Nanobody design against bacterial GDP-mannose mannosyl hydrolase

The starting design is a 116-residue nanobody that sits on bacterial GDP-mannose mannosyl hydrolase mainly through its CDR2 and CDR3 loops. Every structure and binding effect described here is computed, not measured.

Target sequence: MAVVTGVGVIIVNPQGEILLGKRCGRHAPFWSIPGGHLDAGETFEQCAQREIAEETGLLIDAPRFVGVSNNLQTWRAEGKHTVSVCLQVAHPGGQAELKEPDKCAEWRWCSPEHLPEPHFEASRTAIRLWLSGQAYLPNA

Starting design: QLQLVESGGGLVQAGGSMRLSCAASGTIRYYSMGWHRQAPGKQRELVAKIRLSFTFYDDSVKGRFTISRDNTKNTVYLQMNSLKVEDTAVYYCAAAPLADGDFDYWGQGTQVTVSS

Modelled complex:
Amino acid sequence: MAVVTGVGVIIVNPQGEILLGKRCGRHAPFWSIPGGHLDAGETFEQCAQREIAEETGLLIDAPRFVGVSNNLQTWRAEGKHTVSVCLQVAHPGGQAELKEPDKCAEWRWCSPEHLPEPHFEASRTAIRLWLSGQAYLPNA
Amino acid sequence: QLQLVESGGGLVQAGGSMRLSCAASGTIRYYSMGWHRQAPGKQRELVAKIRLSFTFYDDSVKGRFTISRDNTKNTVYLQMNSLKVEDTAVYYCAAAPLADGDFDYWGQGTQVTVSS
Repeated sequence: MAVVTGVGVIIVNPQGEILLGKRCGRHAPFWSIPGGHLDAGETFEQCAQREIAEETGLLIDAPRFVGVSNNLQTWRAEGKHTVSVCLQVAHPGGQAELKEPDKCAEWRWCSPEHLPEPHFEASRTAIRLWLSGQAYLPNA
Repeated sequence: QLQLVESGGGLVQAGGSMRLSCAASGTIRYYSMGWHRQAPGKQRELVAKIRLSFTFYDDSVKGRFTISRDNTKNTVYLQMNSLKVEDTAVYYCAAAPLADGDFDYWGQGTQVTVSS
């Protein structure tokens, strides 16, 4: 069973709110930052730009590194093991669209200190790294 | 665009306390705020940072220094307790937009001198 690399993107508006999506399907109704799996040959920034465009229609530029998470909670719960590279970027303007409505029901601007629940643990970890300025939080 | 002015520095005996203030020319609500210091012959180093309700401290000051902010007064504070001679430095207030992560705005600094 392979360990997969994901990229998660914290998109921040001028008020310090972050863009969160409510999942449809298997992970409903969990909230998370947008992102997806790294494709072969992509840089992390290319993956972020592609996934955000695919999911929201937003055209982000120059995302910056936040940190990494080793997502063992989903391994324990579902047998899926990902490592997420977390990036941040300023909101480029425009409205996030529901480009993949079978995967995401809603986009919402939320306070990073009052996350909607239930929230996906990899996403919660990414937000904590961003808030604290730490590049990595060891697993317990 | 955002201008930062530090005050409260000066001479203090080792073991003493001092409070630095940083007044901003505009709202700081949408910024991470930080204090950096530069001792003679050394590189500038981050001492403390506050992002929303989260704080960070360099290990050398942890437990002795406290960063705080008042968004209504657009002011950031650094409370420095149990001061040591090695805390002697110029202290700079800095601001980073929440969306950017880099400290783009800097004050001119205030001197803190700790005597034995």

Numbering is sequential along each chain, with no antibody scheme, and all mutations are in the binder. CDR2 lies against the target's helical Trp130 and Leu131 and its loop residues Pro112 and Glu113. CDR3 covers target strand residues Val12, Gly16, Arg64 and Ala90, while CDR1 reaches target Pro14 and Gln15. Each round modifies the working design, the best so far, and is compared with it.

Round 1 tries R51P in CDR2, where the arginine hydrogen-bonds to the backbone of target Trp130 and rests against Trp130 and Leu131. Predicted binding is weaker, and the variant has no reliable placement. Proline cannot donate that hydrogen bond and may also distort the loop.

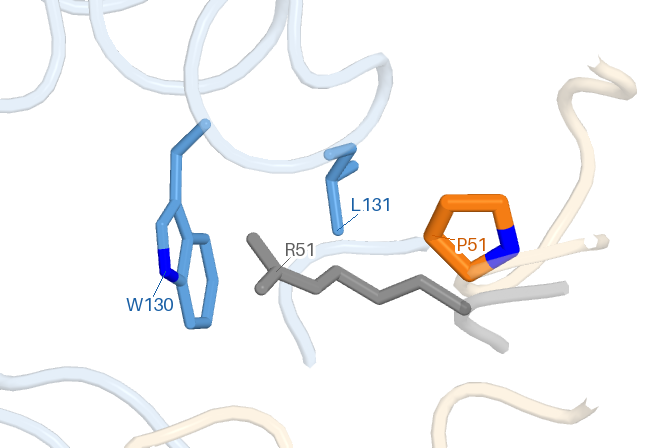
R51P beside target Trp130 and Leu131, with the old side chain gray, the new one orange and target residues blue. Throughout, dashed lines are the polar contacts of just the one model drawn; the text counts only contacts that most of the models share.

Round 2 makes L52K, replacing a CDR2 leucine nestled among target Pro112, Glu113 and Leu131. The variant underperforms in silico. Its position on the target is uncertain; partly burying a charge probably costs more than nearby Glu113 can repay.

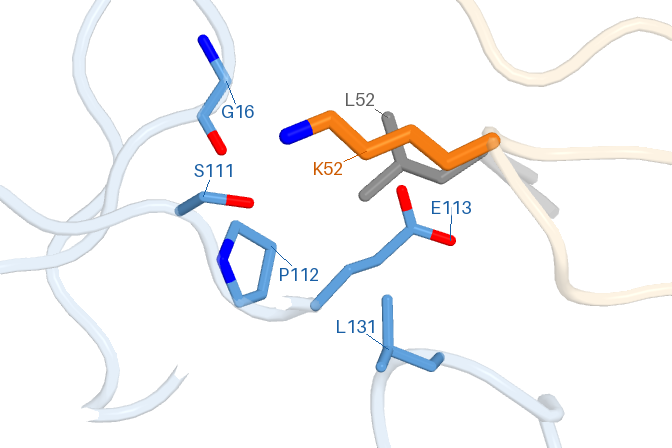
L52K, laid onto the earlier design's pose, near target Pro112, Glu113 and Leu131.

In round 3, L52R puts arginine in place of the same leucine, with its three target neighbors. This is computed to be unfavorable, and no convincing complex emerges. Together with lysine, it suggests that this largely nonpolar patch resists positive charge.

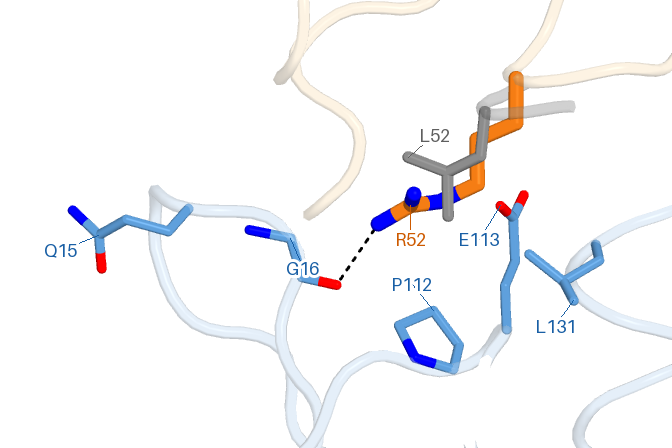
L52R with target Pro112, Glu113 and Leu131.

Round 4 tests L52F at that same contact with target Pro112, Glu113 and Leu131. Predicted binding is stronger, and the mutation is kept. Phenylalanine retains all three neighbors and adds target Trp130, so the larger, uncharged ring likely fills the patch more completely.

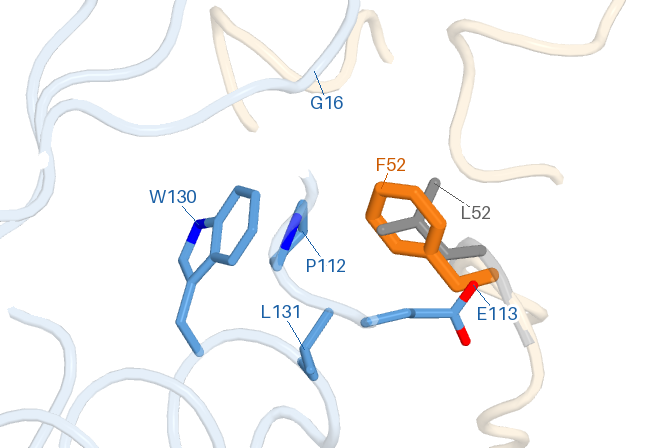
L52F with target Pro112, Glu113, Trp130 and Leu131.

Round 5 combines F54Y/F56N in CDR2. Binder Phe54 lies against target Leu131 and Ser132, while binder Phe56 has no consistent partner. The pair outperforms the working design in silico and is carried forward. The tyrosine preserves the ring's contacts, and the asparagine hydrogen-bonds to the backbone of target Ser132. That bond may help, but neither mutation is tested alone.

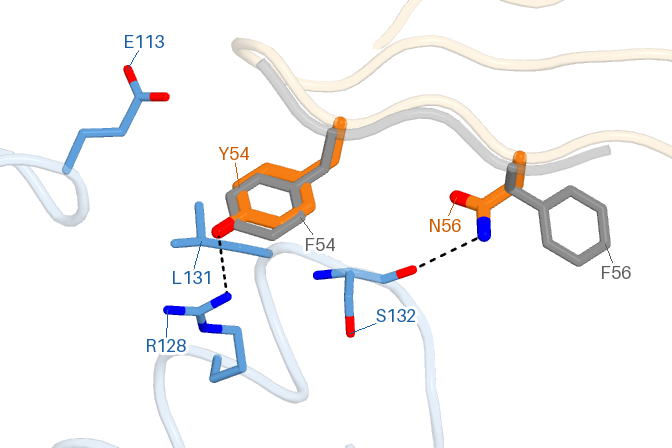
F54Y/F56N with target Glu113, Arg128, Leu131 and Ser132.

Round 6 turns to CDR3 with G101A, where the glycine only grazes target Gln88. The mutation is predicted to strengthen binding and joins the working design. Alanine rests against target Arg64; its methyl group may fill a small gap, restrict the loop's motion, or both.

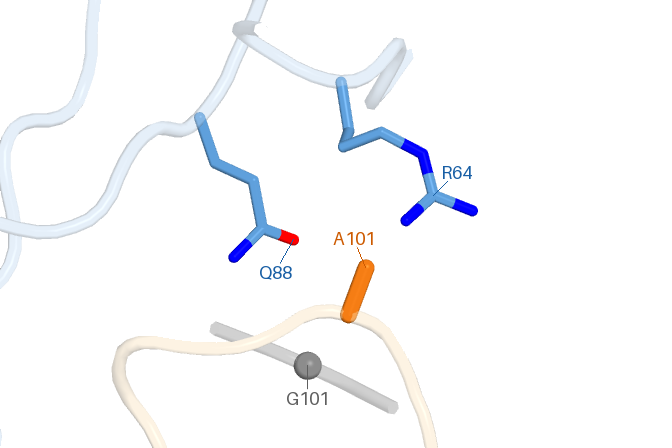
G101A with target Arg64 and Gln88.

In round 7, L98V shortens the CDR3 leucine that lies over target Gly16. Predicted binding is much weaker, with no dependable binding pose. Glycine leaves the target backbone accessible, and valine, shorter and branched nearer its own backbone, probably cannot reach it as leucine does.

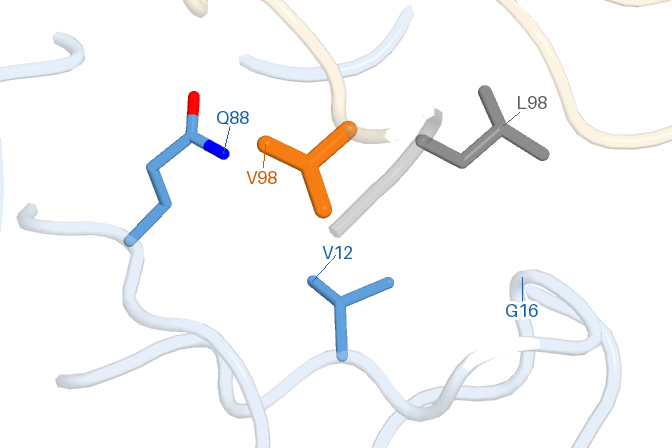
L98V, superimposed on the earlier design's pose, near target Val12, Gly16 and Gln88.

Round 8 introduces T55P at a CDR2 threonine with no lasting target contact. It is computed to be highly favorable and is retained. The proline merely brushes target Ser132, while binder Arg51 loses its contact with target Leu131 and binder Tyr54 its contact with Ser132. These contacts do not explain the gain. Proline may instead hold the loop in a shape suited to the target.

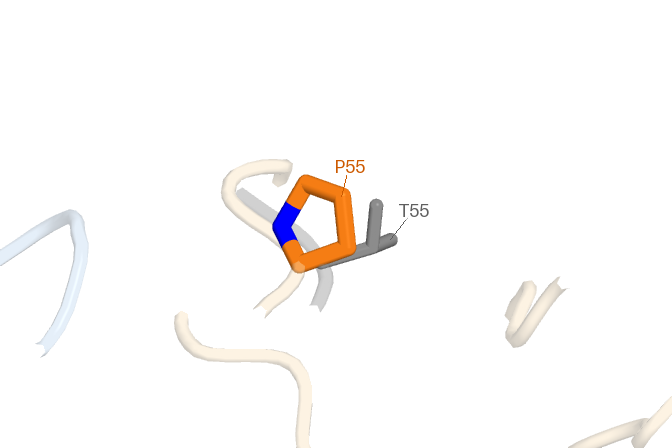
T55P, with no target residue close enough to be drawn.

Round 9 pairs Y30I/F52R. Binder Tyr30 in CDR1 touches target Gln15, and binder Phe52 sits among target Pro112, Glu113, Trp130 and Leu131. The variant underperforms badly in silico and cannot be placed with confidence. Given round 3, the arginine is a likely contributor, but the isoleucine's share is unknown.

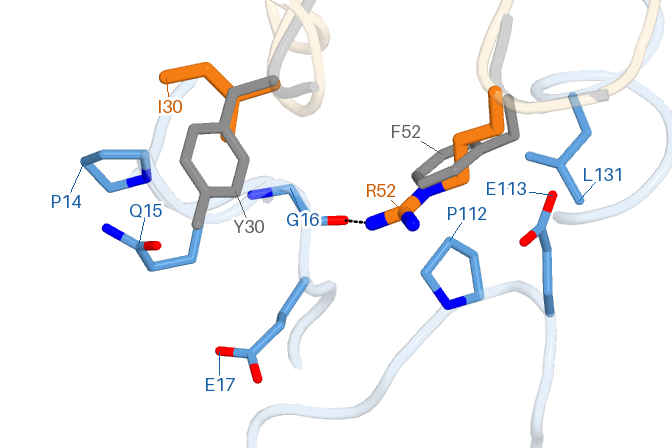
Y30I/F52R with target Pro14, Gln15, Pro112, Glu113 and Leu131.

Round 10 applies R51V/S53H. The arginine contacts target Trp130 and bonds to its backbone, and the serine by now only skims target Glu113. The pair is predicted to weaken binding greatly. Valine meets target Leu131 instead, histidine hardly engages Glu113, and binder Phe52 loses Trp130. Losing the hold on Trp130 is a plausible cause, though the two mutations' effects cannot be separated.

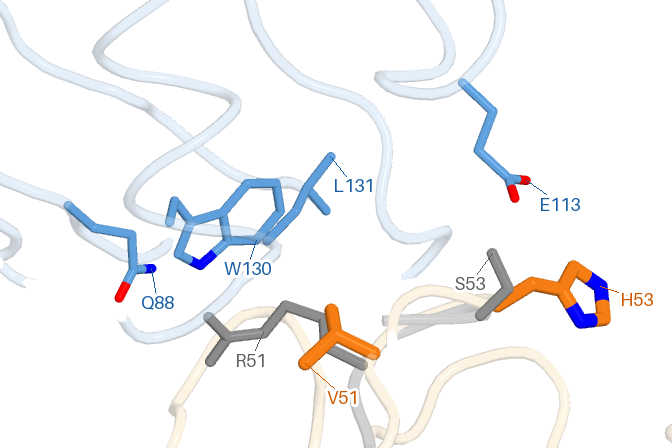
R51V/S53H with target Gln88, Glu113, Trp130 and Leu131.

In round 11, D100T replaces a CDR3 aspartate in faint contact with target Gln88. Predicted binding is essentially unchanged, so aspartate stays. The threonine's backbone hydrogen-bonds to target Arg64 and binder Arg51 regains target Leu131, but binder Ala101 leaves Arg64. The gains and the loss may cancel.

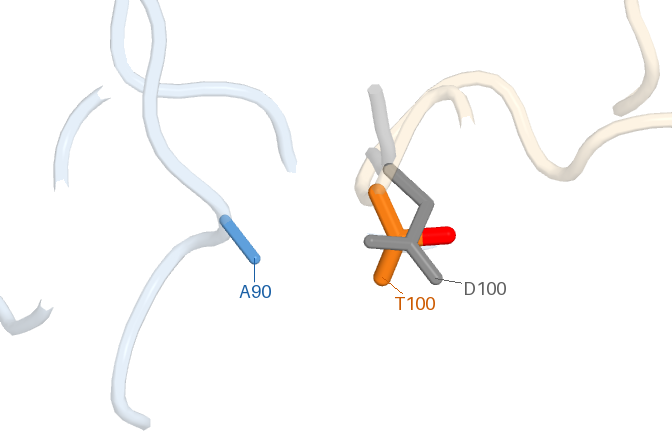
D100T with target Ala90.

Round 12 restores two starting residues with Y54F/N56F. The tyrosine leans on target Leu131, and the asparagine bonds to the backbone of target Ser132. The result is computed to be about neutral and is not adopted. Binder Phe54 keeps Leu131, and binder Phe56 lies against target Gly133. The advantage seen in round 5 thus seems to depend on context, perhaps because a proline now sits between these positions.

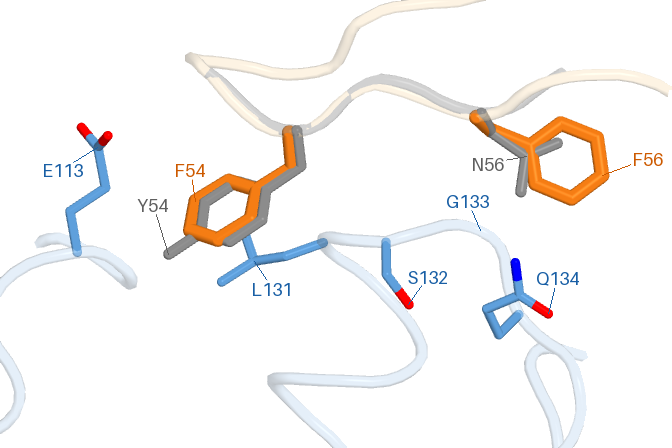
Y54F/N56F with target Leu131, Ser132 and Gly133.

Round 13 makes Y54R, exchanging the ring that covers target Leu131 for a charged chain. Predicted binding is far weaker, and the model finds no trustworthy arrangement. Since both phenylalanine and tyrosine serve here, the target leucine probably favors a broad nonpolar face.

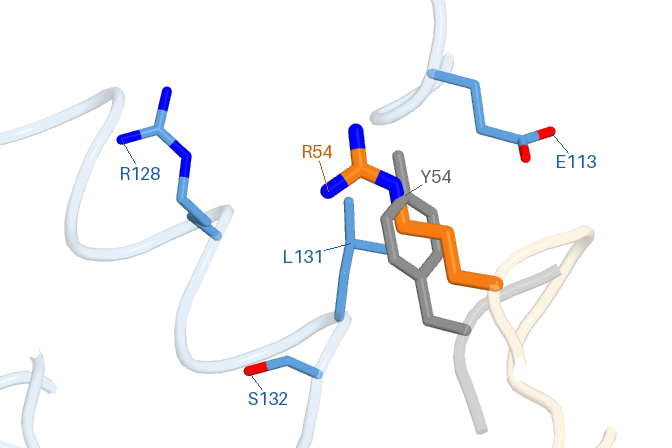
Y54R with target Glu113, Arg128, Leu131 and Ser132.

In round 14, A101E places an acid where alanine touches target Arg64. This is computed to be strongly unfavorable. Glutamate still contacts Arg64 but forms no salt bridge, while hydrogen bonds appear between binder Ser53 and target Glu113, and between the backbone of binder Ala99 and target Gln88. The contacts leave the drop unexplained, though crowding another acid between binder Asp100 and Asp102 may be costly.

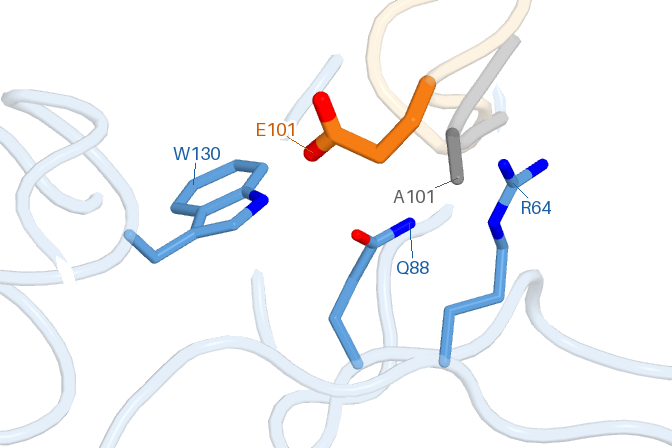
A101E with target Arg64, Gln88 and Trp130.

Round 15 tries A99G, removing a CDR3 methyl group that sits against target Val12 and Ala90. The variant performs about equally in silico, and alanine remains. Glycine lightly touches target Val12, Gln88, Val89 and Ala90, suggesting that the methyl group is dispensable.

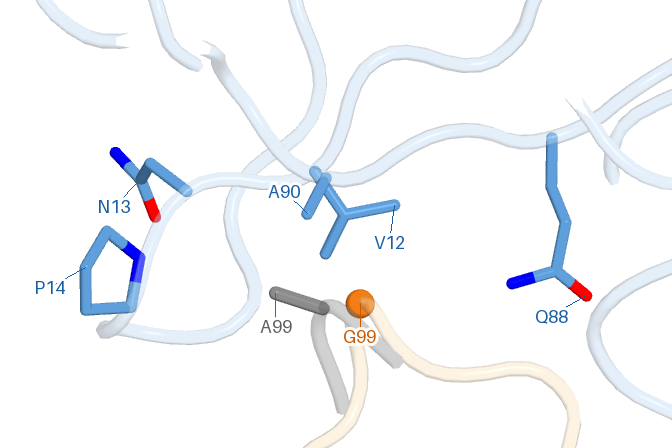
A99G with target Val12, Gln88 and Ala90.

Round 16 uses R51A to trim the arginine that lies on target Trp130 and bonds to its backbone. The mutation is predicted to weaken binding sharply. Alanine scarcely reaches target Leu131. Binder Phe52 also loses target Trp130, binder Ala99 loses target Ala90, and the salt bridge from binder Asp102 to target Arg64 disappears. The arginine therefore appears to help seat both loops.

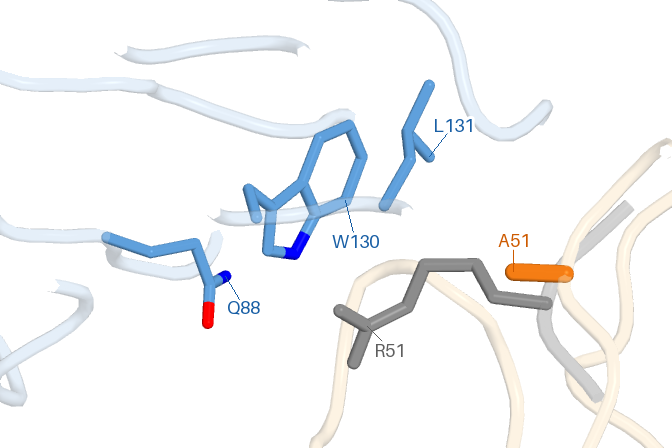
R51A with target Gln88, Trp130 and Leu131.

In round 17, A99S adds a hydroxyl to the alanine facing target Val12 and Ala90. Predicted binding holds roughly level, and the working design stands. Serine keeps both contacts, so this position seems to accept various small residues.

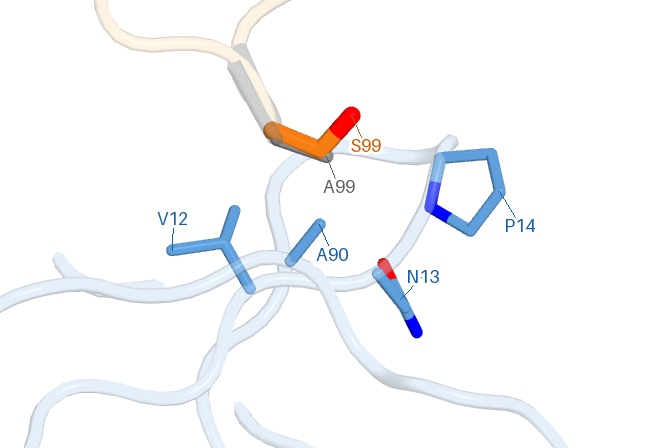
A99S with target Val12, Asn13, Pro14 and Ala90.

The best design overall carries L52F/F54Y/T55P/F56N/G101A. Its predicted binding is much stronger than the starting design's, and its interface is modelled with confidence.

Final design: QLQLVESGGGLVQAGGSMRLSCAASGTIRYYSMGWHRQAPGKQRELVAKIRFSYPNYDDSVKGRFTISRDNTKNTVYLQMNSLKVEDTAVYYCAAAPLADADFDYWGQGTQVTVSS

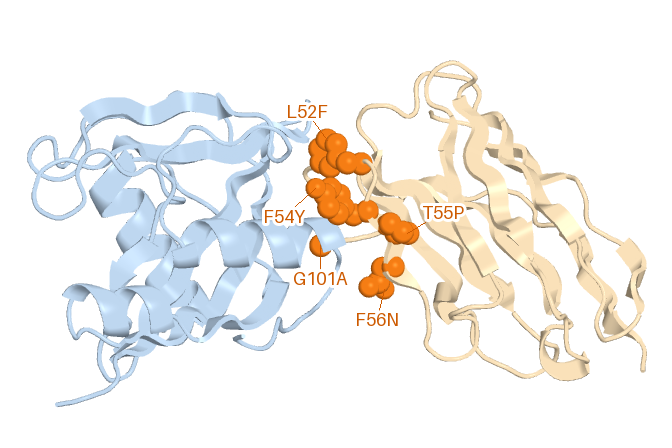
The whole final complex, with the target pale blue, the binder pale orange and side chains that differ from the start as orange spheres.

The predictions favor a binder whose CDR2 grips the target helix at Trp130 and Leu131. On the binder, that means Arg51 to hydrogen-bond to the target backbone, a large nonpolar residue at 52, with phenylalanine the best tried, and an aromatic ring at 54. Binder Pro55 brings the largest gain, probably through loop shape, and alongside it the Tyr54/Asn56 and Phe54/Phe56 pairs do about equally well.

In CDR3, the predictions favor binder Leu98 over target Gly16, with binder Ala101 against target Arg64. Binder Asp102 supplies a salt bridge to that arginine, though it is never varied. Binder position 99 accepts alanine, glycine or serine, and 100 accepts aspartate or threonine. The changes to avoid in the binder are replacing Arg51, shortening Leu98, putting positive charge at 52 or 54, and putting glutamate at 101, even where an opposite charge on the target lies close by.